# Editing a nanobody against the molybdopterin binding motif from Eubacteriales

Target sequence: MERYGAVSSQTAIEMAEGVKKIASTDIGIAVTGIAGPDGGTDEKPVGLIYIALAHNSGTETRELRLTGNRIRIRNMTSLNAFDMIRKYVMKMKG

Starting nanobody, numbered sequentially along the chain: EVQLQESGGGLVQAGGSLRLSCAASGRTSDLDVMGWFRQAPGKEREFVAEINLSGGSTYYADSVKGRFTISRDNAKNTVYLQMNSLKPEDTAVYYCAALSIYGQPRLYWGQGTQVTVSS

Folding the sequences together gives this model.
């Protein structure tokens, strides 16, 4: 467990930066969160997801508060991660 | 450990059609989304289309909507881009991309296939 708990933006950042470093790639992507049906609390409910996209200029994050069953939450998370990649690639300065 | 291989590119006259294929091999069961990007000479790489491999939902860039269709063949781990009503501005190298997020998180790129649309 890092400094901020498993479900946090900082944990997602550290995971994404770790993926980038280990894979020696231009970007790293990672998610953390609670897809359910169990595992949520009042403070960190089912559907709370953090996505981080690490790149050479820094790391971007997205917090999601999703609803629905586990399958829907996982699908929406994947589409949001890809959206972050799309936007980075289309606006990439290098 | 996923490899992406594009095929189907080539030279075509404006108004014509091409169908691109992207075959994924390796640990393909971990893939969540596949899609297509393109890059014209001197320009930044841009998004074209994507498909969610679980539910099959699709999303398209405005510049290709109504002309291009992304689809997949679940049995062969292959994604297709049917390109109709091609225009010279569609000329680019087309790249397949695949994202794994819930397995080992990774973005994969193919090597690209050239599409050239002449007037």
């Amino acid at each position: 467990m890092e400094r901020y708990g498993a479900v946090s933006s900082q944990t997602a950042i550290e995971m994404a930066e770790g993926v980038k470093k280990i894979a020696s790639t231009d970007i790293g992507i990672a998610v953390t969160g609670i897809a359910g049906p169990d595992g949520g609390t009042d403070e960190k409910p089912v559907g709370l997801i953090y996505i981080a996209l690490a790149h050479n200029s820094g790391t971007e994050t997205r917090e999601l508060r999703l609803t629905g069953n586990r399958i829907r939450i996982r699908n929406m998370t994947s589409l949001n991660a890809f959206d972050m990649i799309r936007k980075y690639v289309m606006k990439m300065k290098g | 450990e996923v490899q992406l291989q594009e095929s189907g590119g080539g030279l075509v006259q404006a108004g014509g059609s091409l169908r691109l294929s992207c075959a994924a091999s390796g640990r393909t069961s971990d893939l969540d989304v596949m899609g297509w990007f393109r890059q014209a000479p001197g320009k930044e790489r841009e998004f074209v289309a994507e498909i969610n491999l679980s539910g099959g939902s699709t999303y398209y860039a405005d510049s290709v909507k109504g002309r291009f269709t992304i689809s997949r063949d679940n049995a062969k781990n292959t994604v297709y881009l049917q390109m109709n009503s091609l225009k010279p501005e569609d000329t680019a190298v087309y790249y397949c991309a695949a994202l794994s997020i819930y397995g080992q998180p990774r973005l994969y790129w193919g090597q690209g296939t050239q599409v050239t649309v002449s007037s």

The structures were predicted, and every binding outcome was computed from them rather than measured.

## Trial 1: V33P and G55N

V33P in CDR1 and G55N in CDR2 seemed to diminish predicted affinity, so the starting design remained the running best. Proline lay against target S78 and F82 just as valine had, while position 55 lost only a faint touch on target N75. These contacts did not explain the drop.

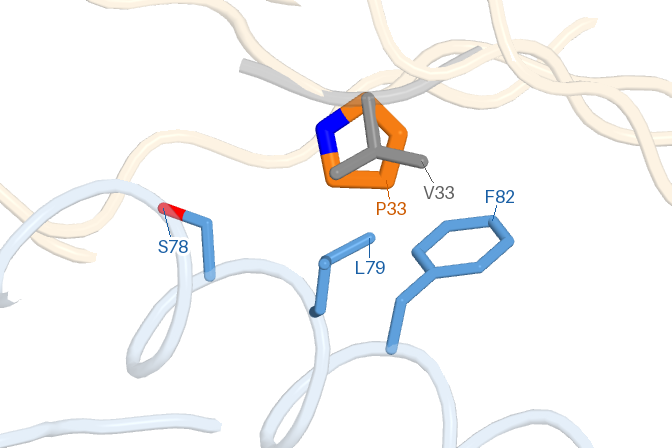
V33P beside target S78, L79 and F82, with the old side chain gray, the new one orange and the target blue. The close-ups each come from a single predicted structure, whose polar contacts are dashed; the description keeps to bonds found in a majority of the models.

## Trial 2: Y59F

Checked in silico, Y59F in CDR2 looked like a wash and was not kept. Either ring rested against target R86, suggesting that the tyrosine hydroxyl contributed little.

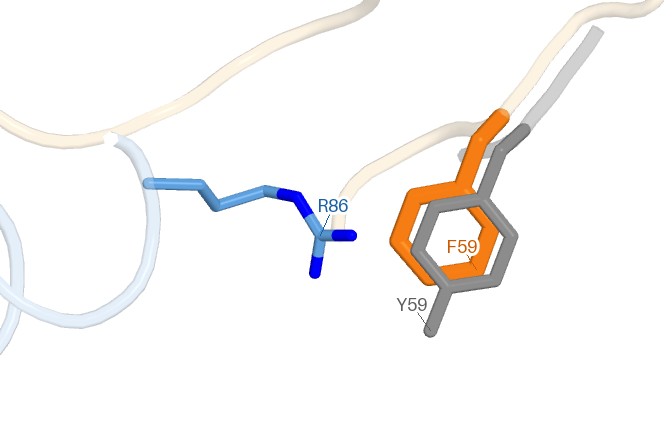
Y59F beside target R86.

## Trial 3: I101R and Y102F

I101R and Y102F in CDR3 made predicted binding much weaker, and the complex could not be modelled reliably. I101 had nestled against target I29, V31, S78 and A81, a largely nonpolar patch that probably disfavored arginine. However, Y102F also removed the hydroxyl from a residue that had hydrogen-bonded to target T77.

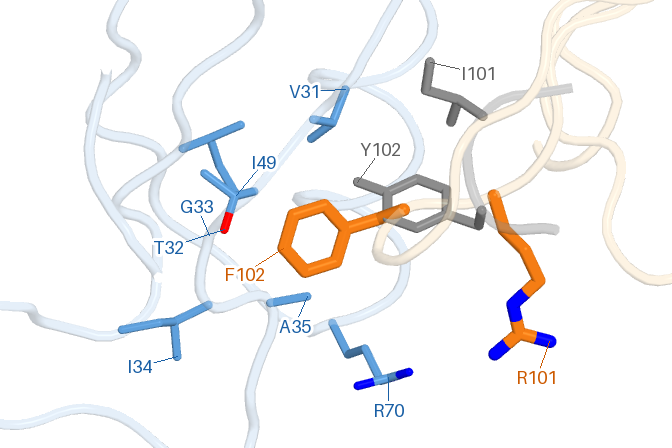
I101R and Y102F with target V31, I34, I49 and R70.

## Trial 4: Y102I and P105A

Y102I and P105A in CDR3 seemed to enhance predicted affinity, giving a new running best. I102 still touched target R74 but gave up V31 and T77. A105 settled against target I29 and A30, where proline had only grazed V19 and I29.

Target R74 also gained a backbone hydrogen bond with binder D30 and a salt bridge with binder D32, although I101 left target I29 and A81. Shedding a bulky ring and a rigid proline may have let the loops reseat, but neither edit was tested alone.

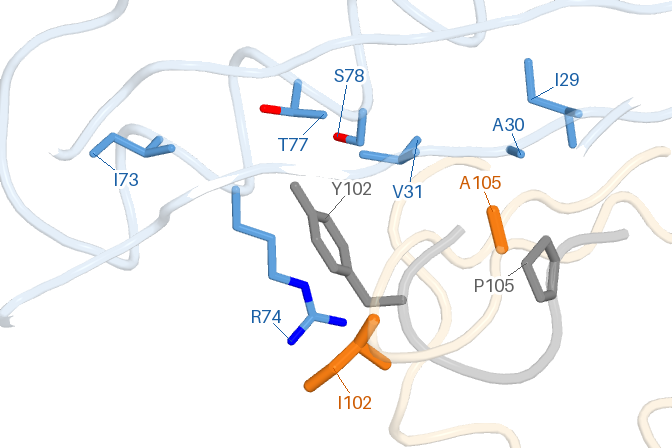
Y102I and P105A with target I29, A30, V31, R74 and T77.

## Trial 5: D30I, E50F and N52R

In silico, D30I in CDR1 with E50F and N52R in CDR2 looked like a major downgrade, with no trustworthy placement. Phenylalanine could not replace E50's salt bridge to target R86, and arginine put a charge where N52 had touched the target's nonpolar L79. Either might have hurt.

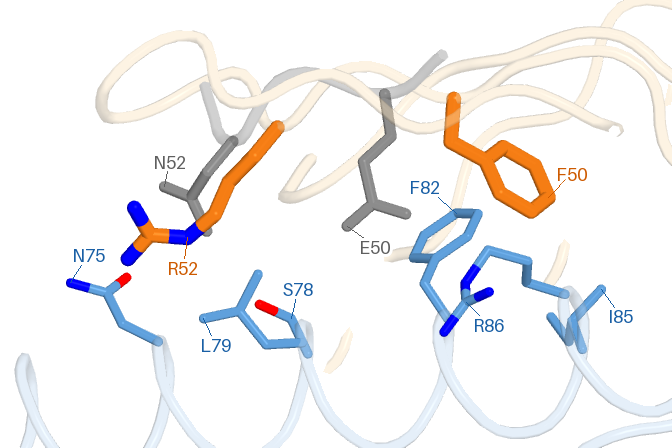
E50F and N52R with target L79, F82 and R86.

## Trial 6: L107F

L107F in CDR3 made predicted binding stronger and was carried forward. Phenylalanine kept leucine's contacts with target I27 and I85 and also reached F82. The larger ring probably filled this hydrophobic patch better, with an aromatic neighbor to lean on.

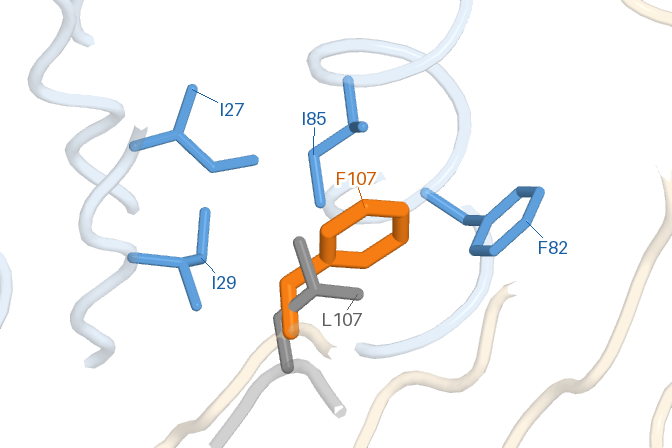
L107F with target I27, F82 and I85.

## Trial 7: D30N, D32E and L99I

D30N and D32E in CDR1, with L99I in CDR3, seemed to diminish predicted affinity. Both CDR1 positions let go of target R74, and the longer E32 hydrogen-bonded to target N75 instead. I99 retained target S78, A81 and F82, so the CDR1 changes were the likelier cause, apparently outweighing new packing elsewhere.

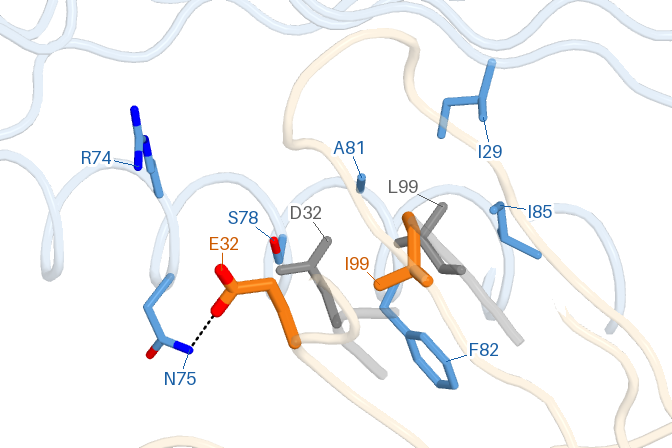
D32E and L99I with target R74, N75, S78, A81 and F82.

## Trial 8: V33P

Checked alone in silico, V33P looked like a downgrade. Position 33 still met target S78 and F82, but neighboring D32 exchanged its R74 salt bridge and S78 packing for a backbone hydrogen bond to S78. Binder S54 also lost its hydrogen bond to target N75. Proline's restricted backbone may have distorted CDR1.

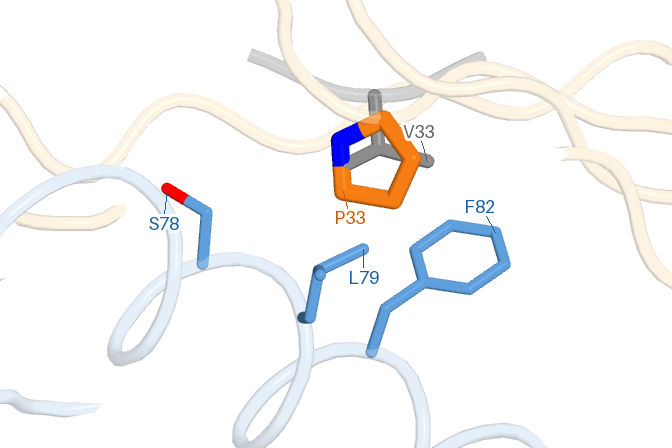
V33P with target S78, L79 and F82.

## Trial 9: D30E, I101T and A105G

D30E, I101T and A105G made predicted binding much weaker. E30 preserved the backbone hydrogen bond to target R74, but T101 lost contact with that arginine, and G105 only skimmed target I29. Stripping nonpolar surface from CDR3 plausibly cost more than new contacts elsewhere repaid.

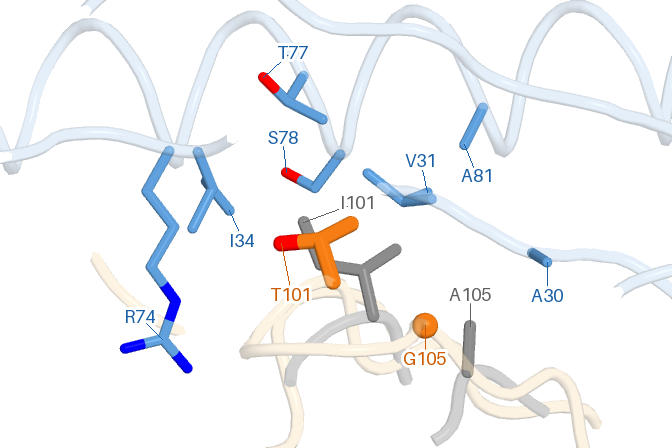
I101T and A105G with target A30, V31, R74, T77 and S78.

## Trial 10: E50T and I101L

E50T and I101L seemed to diminish predicted affinity sharply, leaving the binding mode uncertain. Short, neutral threonine could not form the salt bridge to target R86. Leucine's different branching may also have fitted poorly against target V31, R74, T77 and S78.

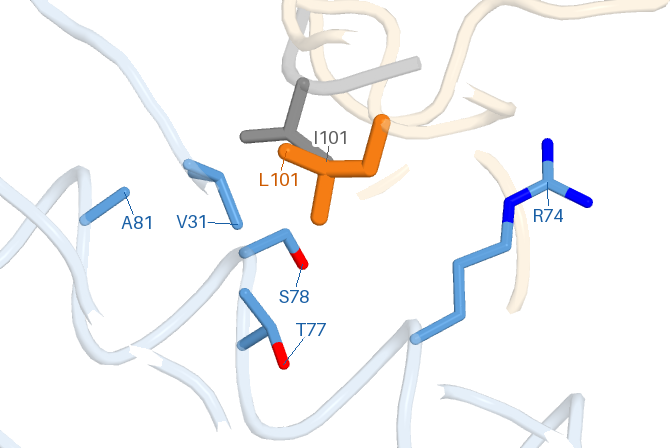
I101L with target V31, R74, T77 and S78.

## Trial 11: D32Y and Q104W

In silico, D32Y in CDR1 and Q104W in CDR3 looked like a severe downgrade, and no dependable complex emerged. Tyrosine removed the charge that had paired with target R74, while tryptophan added bulk where glutamine had just brushed target V19. Their effects could not be separated.

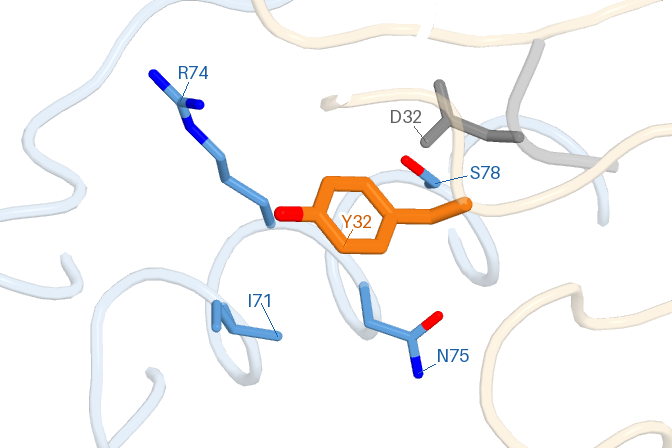
D32Y with target R74, N75 and S78.

## Trial 12: S54A, I101F and R106F

S54A in CDR2, with I101F and R106F in CDR3, made predicted binding far weaker and left the nanobody's placement unresolved. Alanine lacked the hydroxyl of S54, which had hydrogen-bonded to target N75, and a ring may have crowded I101's site. R106 had made only glancing contact with target V19 and I29.

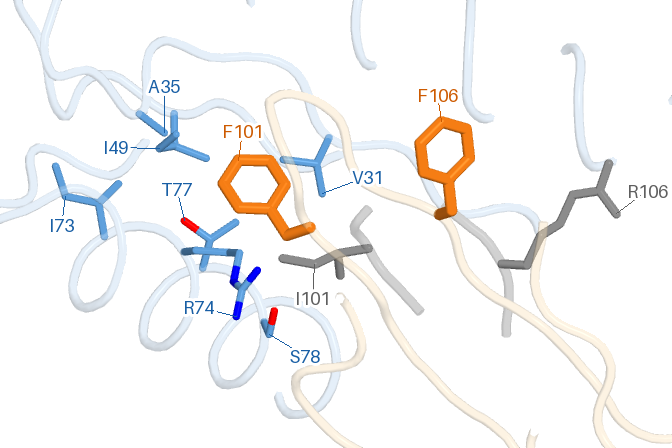
I101F and R106F with target V31, R74, T77 and S78.

## Trial 13: G55L

G55L in CDR2 seemed to leave predicted affinity intact and was not kept. Leucine reached target N75, which glycine had not steadily touched, but resting a hydrocarbon on a polar amide apparently added little.

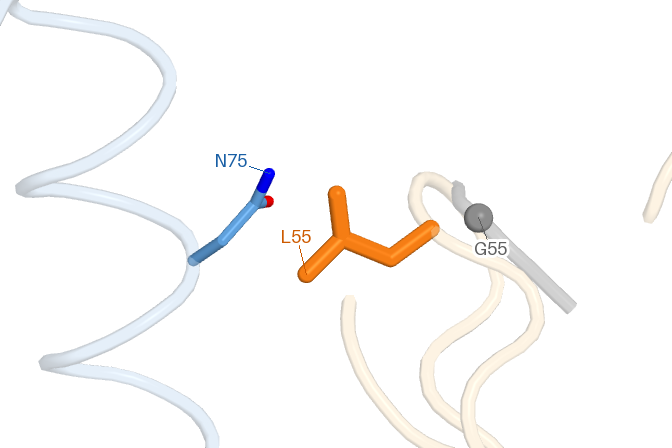
G55L beside target N75.

## Trial 14: N52H, G55L and Q104E

Checked in silico, N52H, G55L and Q104E looked like an upgrade and became part of the running best. H52 kept asparagine's contact with target L79, added N75 and hydrogen-bonded to S78. L55 touched target N75, binder S54 lost its hydrogen bond there, and E104 had no consistent partner.

Since G55L alone had been neutral, histidine's ability to both pack and hydrogen-bond offered a likely explanation, though Q104E or the combination could have mattered.

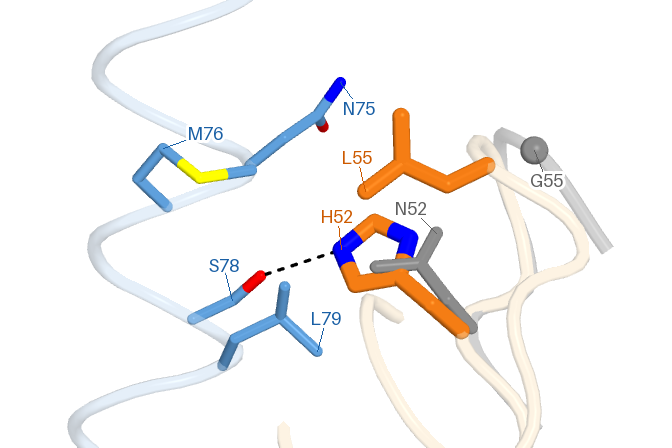
N52H and G55L with target N75, S78 and L79.

## Trial 15: D32T and F107D

D32T and F107D made predicted binding much weaker, with no reliable arrangement of the partners. Threonine could not keep the salt bridge to target R74. Aspartate replaced a ring lodged among target I27, F82 and I85, where burying a charge would probably be costly.

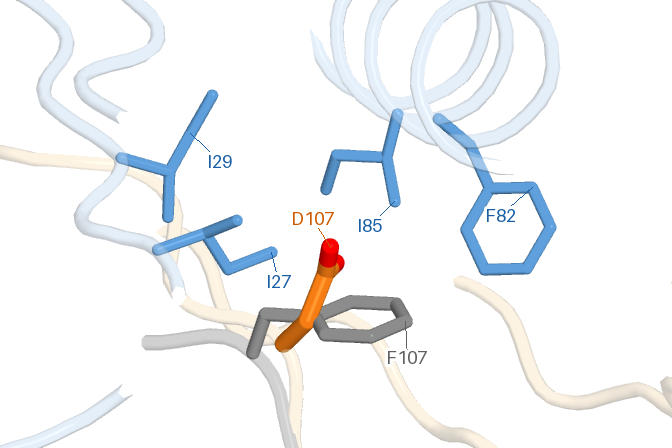
F107D laid onto the earlier design's pose, with target I27, F82 and I85.

## Trial 16: D32G, E50D and L55Q

D32G, E50D and L55Q seemed to diminish predicted affinity greatly. D50 still paired with target R86, and Q55 still touched target N75. Glycine, however, lost target R74 and S78, binder D30 lost its hydrogen bond, and H52 switched its own from target S78 to the N75 backbone. Losing D32's side chain and loosening CDR1 was the likeliest cause.

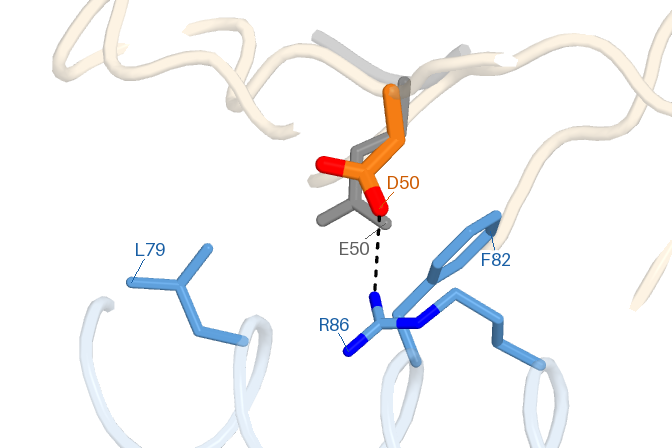
E50D with target L79, F82 and R86.

## Trial 17: D30I, L55A and A105H

In silico, D30I, L55A and A105H looked like a wash, so the running best stood. H105 extended alanine's contact with target I29 to A30 and V31, and I101 gained target I29 and A30. This packing may have offset the losses, which included both CDR1 bonds to target R74, H52's hydrogen bond to target S78 and most of position 55's contact with target N75.

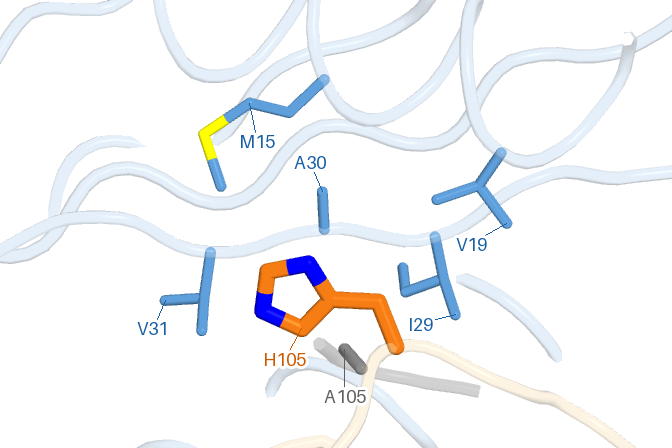
A105H with target I29, A30 and V31.

## The overall best design

The design from trial 14 was the best, with far better predicted binding than the start and a confidently modelled interface. It carried N52H, G55L, Y102I, Q104E, P105A and L107F.

Final sequence: EVQLQESGGGLVQAGGSLRLSCAASGRTSDLDVMGWFRQAPGKEREFVAEIHLSLGSTYYADSVKGRFTISRDNAKNTVYLQMNSLKPEDTAVYYCAALSIIGEARFYWGQGTQVTVSS

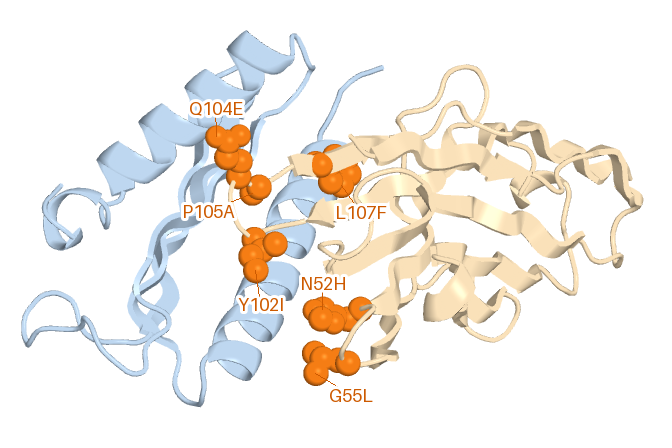
The final complex, with the target pale blue, the binder pale orange and side chains that differ from the start as orange spheres.

## What this target wants from a binder

The predictions favored hydrophobic coverage of the target helix around F82, I85 and V89, supplied by binder V33, L99 and F107 and by framework residues including F37 and W109. Phenylalanine at 107 was the only gain traced to a single edit. Elsewhere in CDR3, they favored isoleucine at 101 and the pairing of I102 with A105.

Around that core, they favored acidic side chains facing the target's arginines, with binder D32 at R74 and E50 at R86, plus a histidine at binder position 52 beside target S78 and L79. The R74 salt bridge appeared dispensable in a variant with extra CDR3 packing, and binder positions 55 and 59 looked tolerant.

The predictions disfavored proline at binder position 33. Designs that replaced D32, E50 or I101, or put a charge at 107, also fared worse, although those edits always came with others and their individual costs remained inferences.